Changing a minibinder against a CRAL-TRIO domain-containing protein

The target was a CRAL-TRIO domain-containing protein from Mesangiospermae.

Target sequence: MENSKYNGEVEEKGHRMKNSNEKEQNELGHMRTIVESQDPTSKEVDDKTLRRFLRARDLNVEKASAMFLKYLKWRRTFIPNGSISESEIPNELAQKKVFLQGHDKEGRPVEVVFGAKHFPNKAKGGPEEFKRFVVYVLEKLCSRMPGDQEKFTAIADVQGWGYSNCDIRAYLGQLSILQVIAGLLPRKAWQVVPCSCACYFYDSMEDYFSIH

Starting binder sequence: MEIVEFQGLTITLEELRYIAEFLKGMRRRGYPPIAKIDNDDGTPIALVYDESTDSVTLQDEEGNVRRVYLDD

A model of the two together, with the target as the first chain:
């Protein structure tokens, strides 16, 4: 109903989008030529994905292409079967610490992370399973992005977080994954909303250290 | 790329800078800025951030110590 009232604004925004899209489309065509010549499996990757890498490097075709090719090489090694199955990450799933919960008002898929439910897995292979879990969650978030959406929202709840949840290997592993996928999910694609746990978290920590 | 080696732990200076940011966050939340990381053999190495010198001190269970300054 309100759309007719904004015809002029829609056309003006559409015109600016078309001009911006023409420059971006030219650079995208350039990028696709480069990456397909260096890695033929790039032919299977959709334009939405390439555009995300291009945008992540501010339309710099050379840098975006290099980042994308590095990502493909990594993906082939890390995810040889094309996806991470839940059978590969059973211990991480069993902690019930990450949930995908709909979309926010701007169409961003939402994950909820319960920090207090994470505990280090010191069994053989634990750090590698954690990295696969990170990839599993991030790929699920990407797959739930409707239309042109390239961003997600993370709600981080640290209520009940204690020193036993401090996991340096998991922290470094998560960072290593975020670096290799930075073309798909650059930092600007994240909206991290801390839960209202700051004061409660602080009070709980003081009570714990006062008694123990 | 600068490499730090200590008692079976091999870690880059960049990784230590990320760890320092994590430890600063722990201090802001009221925890001691101290954590542990297992070396390649599974033996824990203590990491302590010192704000006054902007450094991370690495210490093993035998009392060996190495201080790494994070100055860029």
């Amino acid at each position: 109903m309100e759309n007719s009232k904004y015809n002029g604004e829609v056309e003006e925004k559409g015109h600016r989008m078309k001009n911006s899209n023409e420059k971006e489309q030219n650079e995208l065509g350039h990028m696709r030529t480069i990456v397909e010549s260096q890695d033929p499996t790039s032919k299977e990757v959709d334009d939405k994905t390439l555009r995300r890498f291009l945008r992540a490097r501010d339309l710099n075709v050379e840098k975006a292409s290099a980042m994308f090719l590095k990502y493909l090489k990594w993906r082939r090694t890390f995810i040889p079967n094309g996806s991470i199955s839940e059978s590969e990450i059973p211990n991480e799933l069993a902690q019930k610490k990450v949930f995908l919960q709909g979309h926010d008002k701007e169409g961003r898929p939402v994950e909820v992370v319960f920090g207090a439910k994470h505990f280090p897995n010191k069994a053989k292979g634990g750090p590698e399973e954690f990295k696969r879990f990170v990839v599993y969650v991030l790929e699920k978030l990407c797959s739930r992005m409707p239309g042109d959406q390239e961003k997600f929202t993370a709600i981080a709840d640290v209520q009940g977080w204690g020193y036993s949840n401090c996991d340096i290997r998991a922290y470094l592993g998560q960072l290593s994954i975020l670096q290799v996928i930075a073309g798909l999910l650059p930092r600007k694609a994240w909206q991290v909303v801390p839960c209202s746990c700051a004061c409660y978290f602080y009070d709980s920590m003081e009570d714990y250290f006062s008694i123990h | 790329m600068e490499i730090v080696e200590f008692q079976g732990l091999t870690i880059t200076l960049e990784e230590l800078r990320y760890i320092a940011e994590f430890l600063k966050g722990m201090r802001r939340r009221g925890y001691p800025p101290i954590a542990k990381i297992d070396n390649d053999d599974g033996t824990p190495i203590a990491l302590v951030y010192d704000e006054s010198t902007d450094s991370v001190t690495l210490q093993d269970e035998e009392g060996n110590v190495r201080r790494v300054y994070l100055d860029d």

All structures and outcomes described here were predicted by computation, and none was measured in the laboratory.

The first mutant, Y18R+I37S, made the modelled interaction much weaker. On the binder's first helix, Tyr18 had lain against target Tyr171 and Leu175 and hydrogen-bonded to Gln179, while binder Ile37, on the third strand, had covered target Ile168 and Arg169. The mutant could not be placed reliably, perhaps because both changes removed hydrophobic surface. The starting design remained the parent sequence.

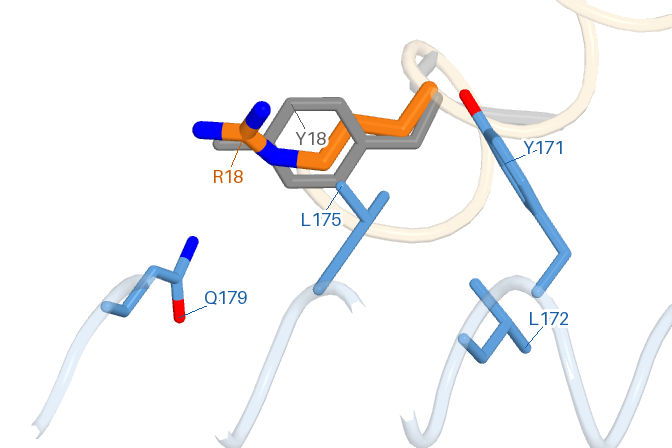
Y18R overlaid on the parent pose, with the old side chain gray, the new one orange, and target Tyr171, Leu175 and Gln179 blue. These views use one predicted model apiece and draw its polar contacts as dashes; some don't hold up in repeat predictions, and the text doesn't count them.

With I19V+E21I, both in the first helix, the modelled interaction became stronger. The smaller Val19 kept its contact with target Leu172 but lost Ile168. Glu21 had lacked a steady partner, whereas Ile21 reached target Ile211, a natural hydrophobic pairing. Binder Arg28 and Arg29 also gained salt bridges to target Asp207 and Asp203, and binder Tyr18 met target Tyr208. Neither change could be credited alone, and both entered the parent sequence.

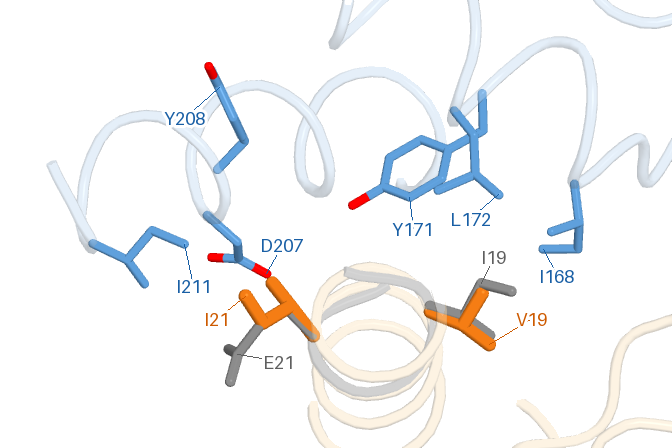
I19V+E21I near target Ile168, Leu172 and Ile211, with the old binder overlaid on the new pose.

E15F+I37Q weakened the modelled interaction greatly. The binder's helical Glu15 had rested on target Leu172, presumably through its methylene groups. A bulky ring there, together with a polar amide replacing Ile37 beside target Ile168, left no dependable binding geometry.

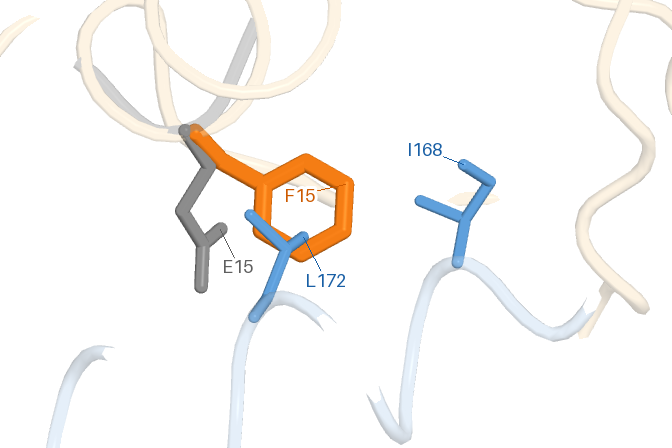
E15F overlaid on the parent pose, beside target Ile168 and Leu172.

M26F+A35L gave a much weaker modelled interaction. In the binder's helix, Met26 had touched target Tyr200, and Phe26 met Tyr163 and Cys166 instead. On the third strand, Leu35 still touched target Ile168 but lacked alanine's backbone hydrogen bond to Tyr163, and binder Leu47 lost target Ile168. The added bulk may have displaced the strands.

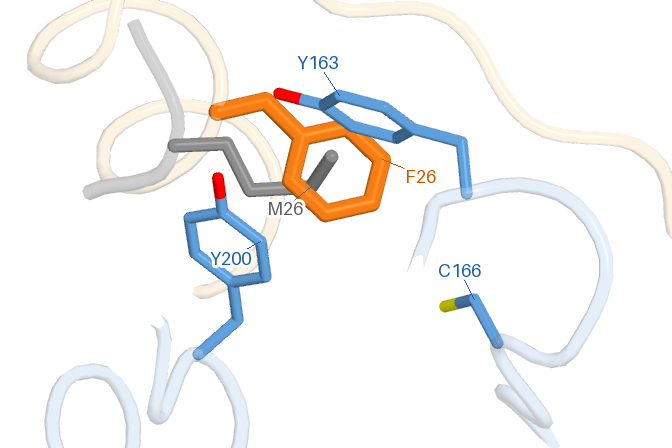
M26F among target Tyr163, Cys166 and Tyr200.

For Y18N+M26H, the modelled interaction was weaker. Binder Asn18 retained target Leu175 but gave up the tyrosine's contact with Tyr208 and its hydrogen bonds to Tyr171, Gln179 and His212. Binder His26 added a contact with target Tyr163 and a hydrogen bond to Tyr200, apparently too little to offset the shorter reach at position 18.

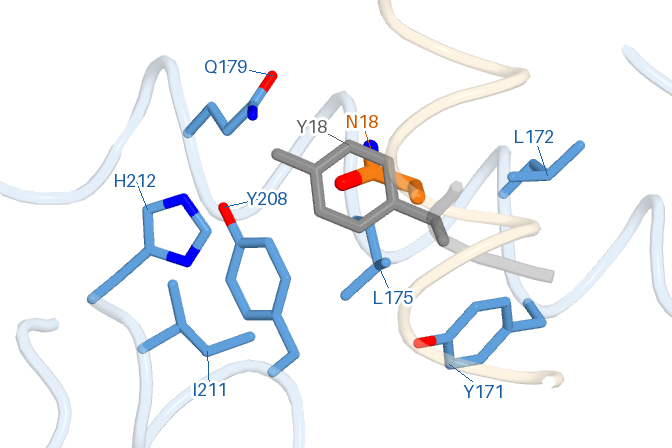
Y18N with target Tyr171, Leu175, Gln179, Tyr208 and His212.

I37G+L47R left the modelled interaction far weaker. Binder Ile37 and Leu47, on the third and fourth strands, had both leaned on target Ile168. Removing one side chain and putting a charge on the other probably dismantled this hydrophobic cover, and no convincing complex emerged.

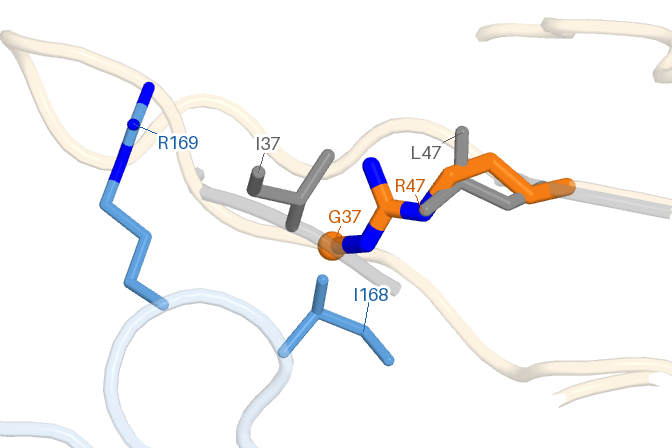
I37G+L47R overlaid on the parent pose, by target Ile168 and Arg169.

The mutant Y18E+I21E had a weaker modelled interaction. Binder Glu18 touched target Leu175 and hydrogen-bonded to His212, but the links to Tyr171, Gln179 and Tyr208 disappeared. Binder Glu21 still reached target Ile211, although a carboxylate likely suited that nonpolar neighbor less well.

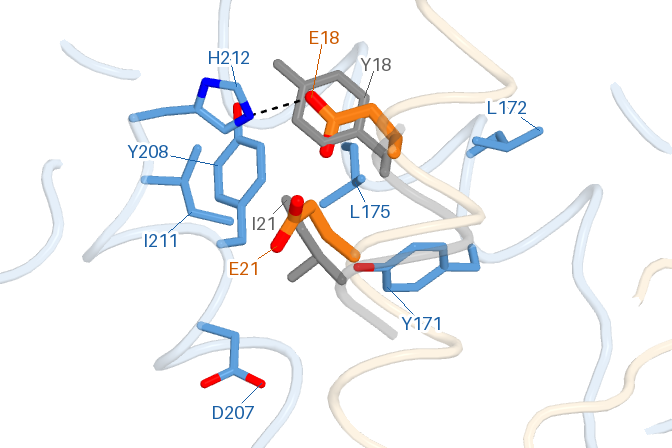
Y18E+I21E facing target Leu175, Tyr208, Ile211 and His212.

After E15Y+M26W, the modelled interaction became much weaker. Large aromatic groups replaced the flexible helix residues that had met target Leu172 and Tyr200, respectively. Crowding was plausible, but the mutant's placement was too uncertain to show it.

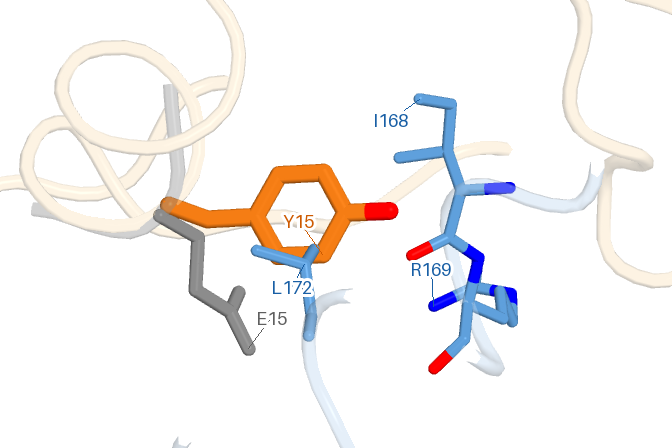
E15Y overlaid on the parent pose, near target Arg169 and Leu172.

E15K+K36M sharply weakened the modelled interaction. Binder Lys36, on the third strand, had lain against target Tyr163, and binder Glu15 against target Leu172. Reversing the charge at position 15 may have repelled nearby target Arg169, though there was no trustworthy structure to confirm this.

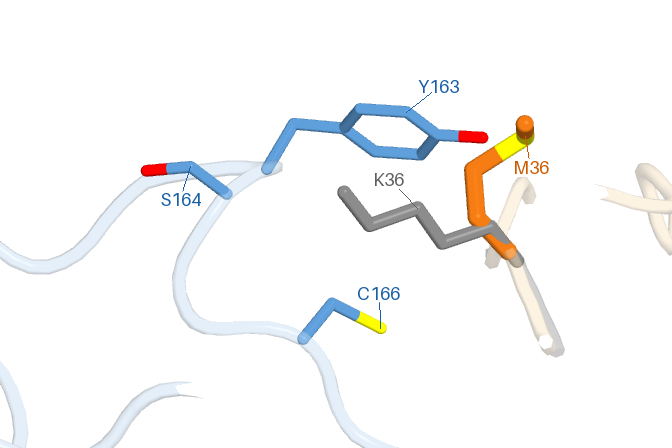
K36M overlaid on the parent pose, near target Tyr163, Ser164 and Cys166.

Combining M26W+I37Q produced a weaker modelled interaction. Binder Trp26 spread over target Tyr163, Cys166 and Tyr200, binder Gln37 hydrogen-bonded to the backbone of target Ile168 and Arg169, and binder Glu15 gained a salt bridge to that arginine. Against these gains, binder Leu47 lost target Ile168. Each change had fared worse when paired with a replacement of Glu15, which suggested that the glutamate mattered.

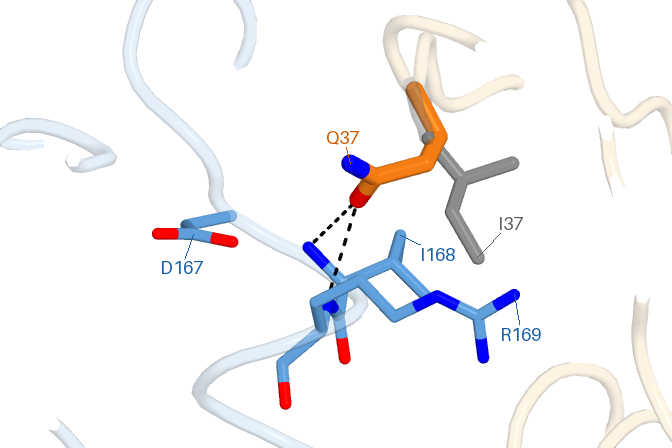
I37Q beside target Asp167, Ile168 and Arg169.

K36P+Q59T strengthened the modelled interaction. Binder Pro36 gave up the lysine's contact with target Tyr163 and only grazed Ile168, while position 59, on the fifth strand, had no steady target contact before or after. The gains appeared in a binder loop, where Tyr31 and Pro32 settled against target Tyr163 and Pro32 formed a backbone hydrogen bond to it. Binder Tyr18, Ile21 and Arg28 meanwhile lost their links to target Gln179, Ile211 and Asp207, respectively. Proline restricts the backbone and may have helped position the loop, but its effect was not isolated. Both changes joined the parent sequence.

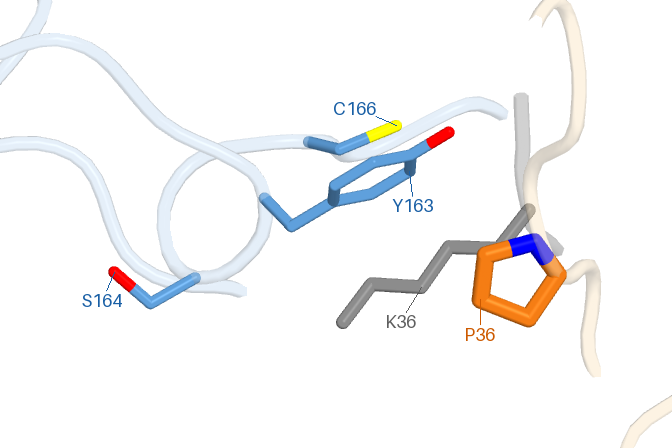
K36P near target Tyr163, Ser164 and Cys166.

With P32L+A35T, the modelled interaction grew much weaker. The binder's loop residue Pro32 had held target Tyr163, and binder Ala35 had sat against target Ile168. No reliable arrangement was found, possibly because the loop loosened or the branched threonine crowded the strand.

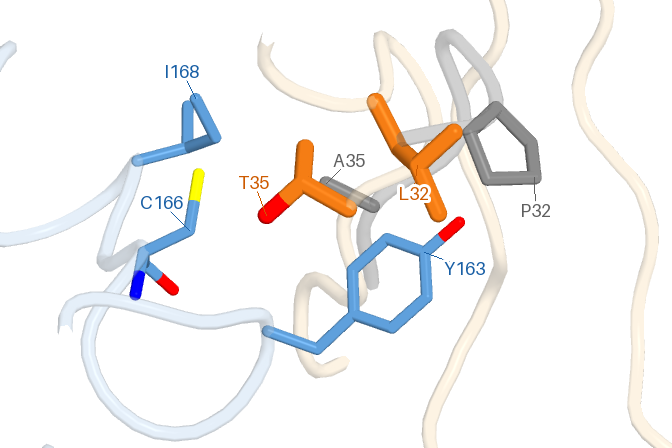
P32L+A35T with target Tyr163, Cys166 and Ile168.

G25T+P32A left the modelled interaction essentially unchanged. In the binder's helix, Gly25 had only brushed target Tyr200, whereas Thr25 rested on Tyr200 and Ser204. Binder Ala32 lost the proline's hold on target Tyr163, while binder Tyr18 and Arg28 regained their bonds to target Gln179 and Asp207. Gains and losses seemed to cancel, and the parent sequence was kept.

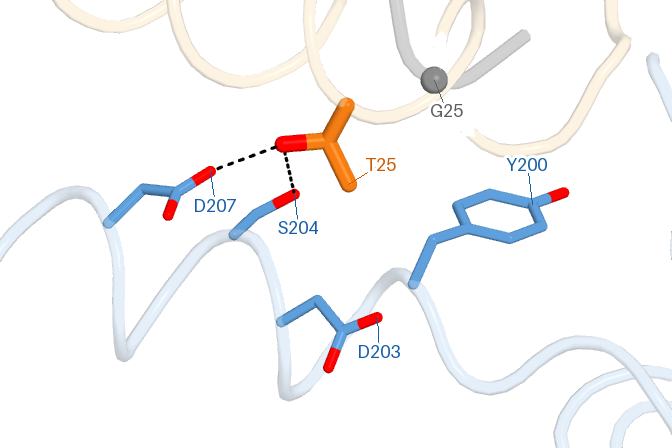
G25T facing target Tyr200, Asp203, Ser204 and Asp207.

I37R+D38E made the modelled interaction far weaker. On the binder's third strand, Asp38 had formed a salt bridge with target Lys122 and a backbone hydrogen bond with Arg169. Glutamate preserved the charge but lengthened the side chain, and binder Arg37 would have brought positive charge beside target Arg169. Either might explain why the mutant had no well-defined placement.

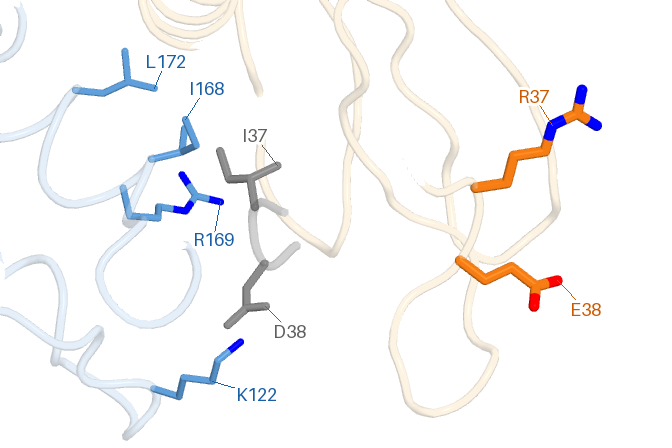
I37R+D38E overlaid on the parent pose, near target Lys122, Ile168 and Arg169.

In the mutant N39Y+L47F, the modelled interaction was much weaker. On the third strand, binder Tyr39 lay against target Arg169, which asparagine had only skimmed, and binder Phe47 kept the contact with target Ile168. However, binder Asp38 lost its backbone hydrogen bond to target Arg169, suggesting that the larger rings disturbed the strand's fit.

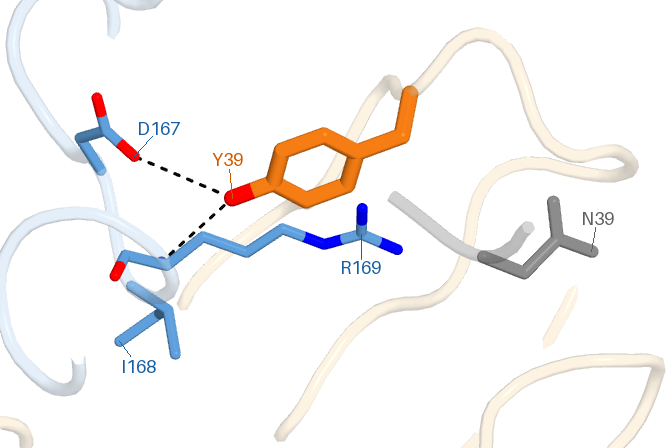
N39Y near target Asp167, Ile168 and Arg169, with the old binder overlaid on the new pose.

F22L+N39E greatly weakened the modelled interaction. The binder's helical Phe22 had nestled among target Cys166, Ile168 and Tyr171, but leucine kept only Tyr171 of these and met Tyr200. Binder Ile21 also lost a contact with target Asp207. Position 39 remained marginal to the interface, so the missing ring seemed the likelier cause.

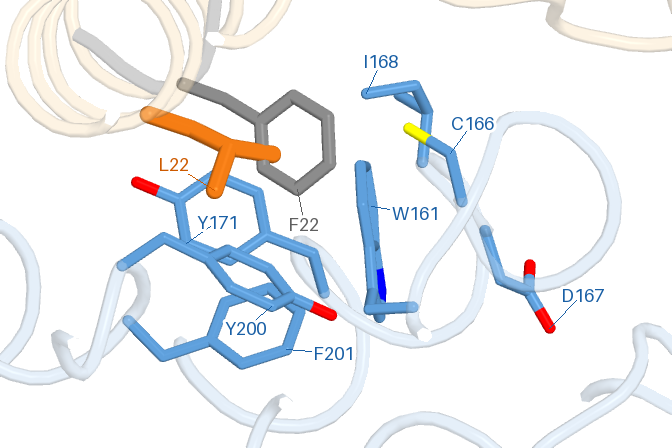
F22L among target Cys166, Ile168, Tyr171 and Tyr200.

I21H+F22V resulted in a far weaker modelled interaction. Binder His21 lost the isoleucine's contact with target Asp207, and the short Val22 reached only target Tyr171. Binder Tyr18 also lost its backbone hydrogen bond to target Tyr171 and its contact with Ile211, as though the helix had become less well seated.

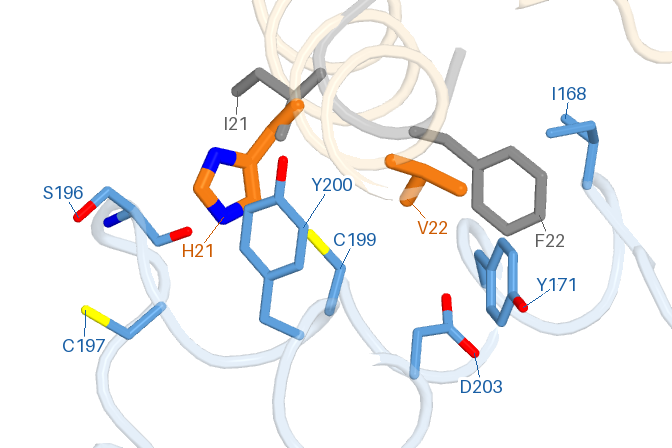
I21H+F22V near target Ile168, Tyr171, Tyr200 and Asp203.

The best design overall carried I19V+E21I+K36P+Q59T, and its modelled interaction was much stronger than that of the starting binder.

Final binder sequence: MEIVEFQGLTITLEELRYVAIFLKGMRRRGYPPIAPIDNDDGTPIALVYDESTDSVTLTDEEGNVRRVYLDD

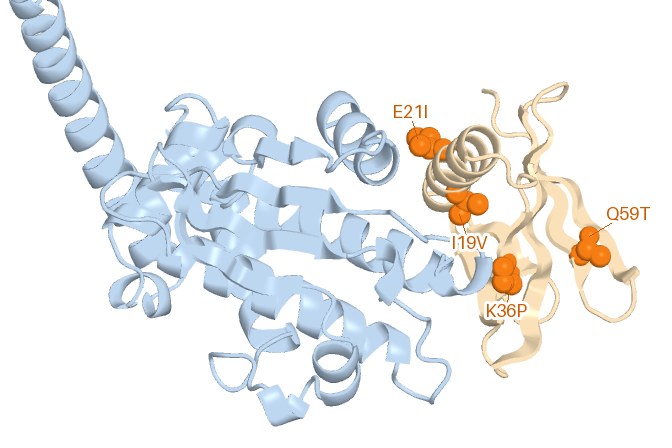
The whole final complex, with the target pale blue, the binder pale orange, and side chains that differ from the start as orange spheres.

For this target, the predictions favored aromatic side chains on the binder's helix: Tyr18 against target Tyr171, Leu175 and Tyr208, and Phe22 against target Cys166, Ile168 and Tyr171. Around them, the preferred binder residues were the acidic Glu15, the aliphatic Val19 and Ile21, and the flexible Met26. On the strands, the predictions favored a small Ala35 and hydrophobic Ile37 and Leu47 around target Ile168, with Asp38 linking to target Lys122 and Arg169. Binder Tyr31 and Pro32 engaged target Tyr163, an arrangement seen with Pro36 and Thr59.

The predictions disfavored mutants that removed the rings at binder positions 18 or 22, put an aromatic or positive residue at 15, added bulk at 26, 35 or 47, or made 37 polar or tiny. Since changes always came in pairs, these single-position preferences remained inferences. New contacts often failed to help when existing contacts with target Ile168 or nearby backbone hydrogen bonds were lost.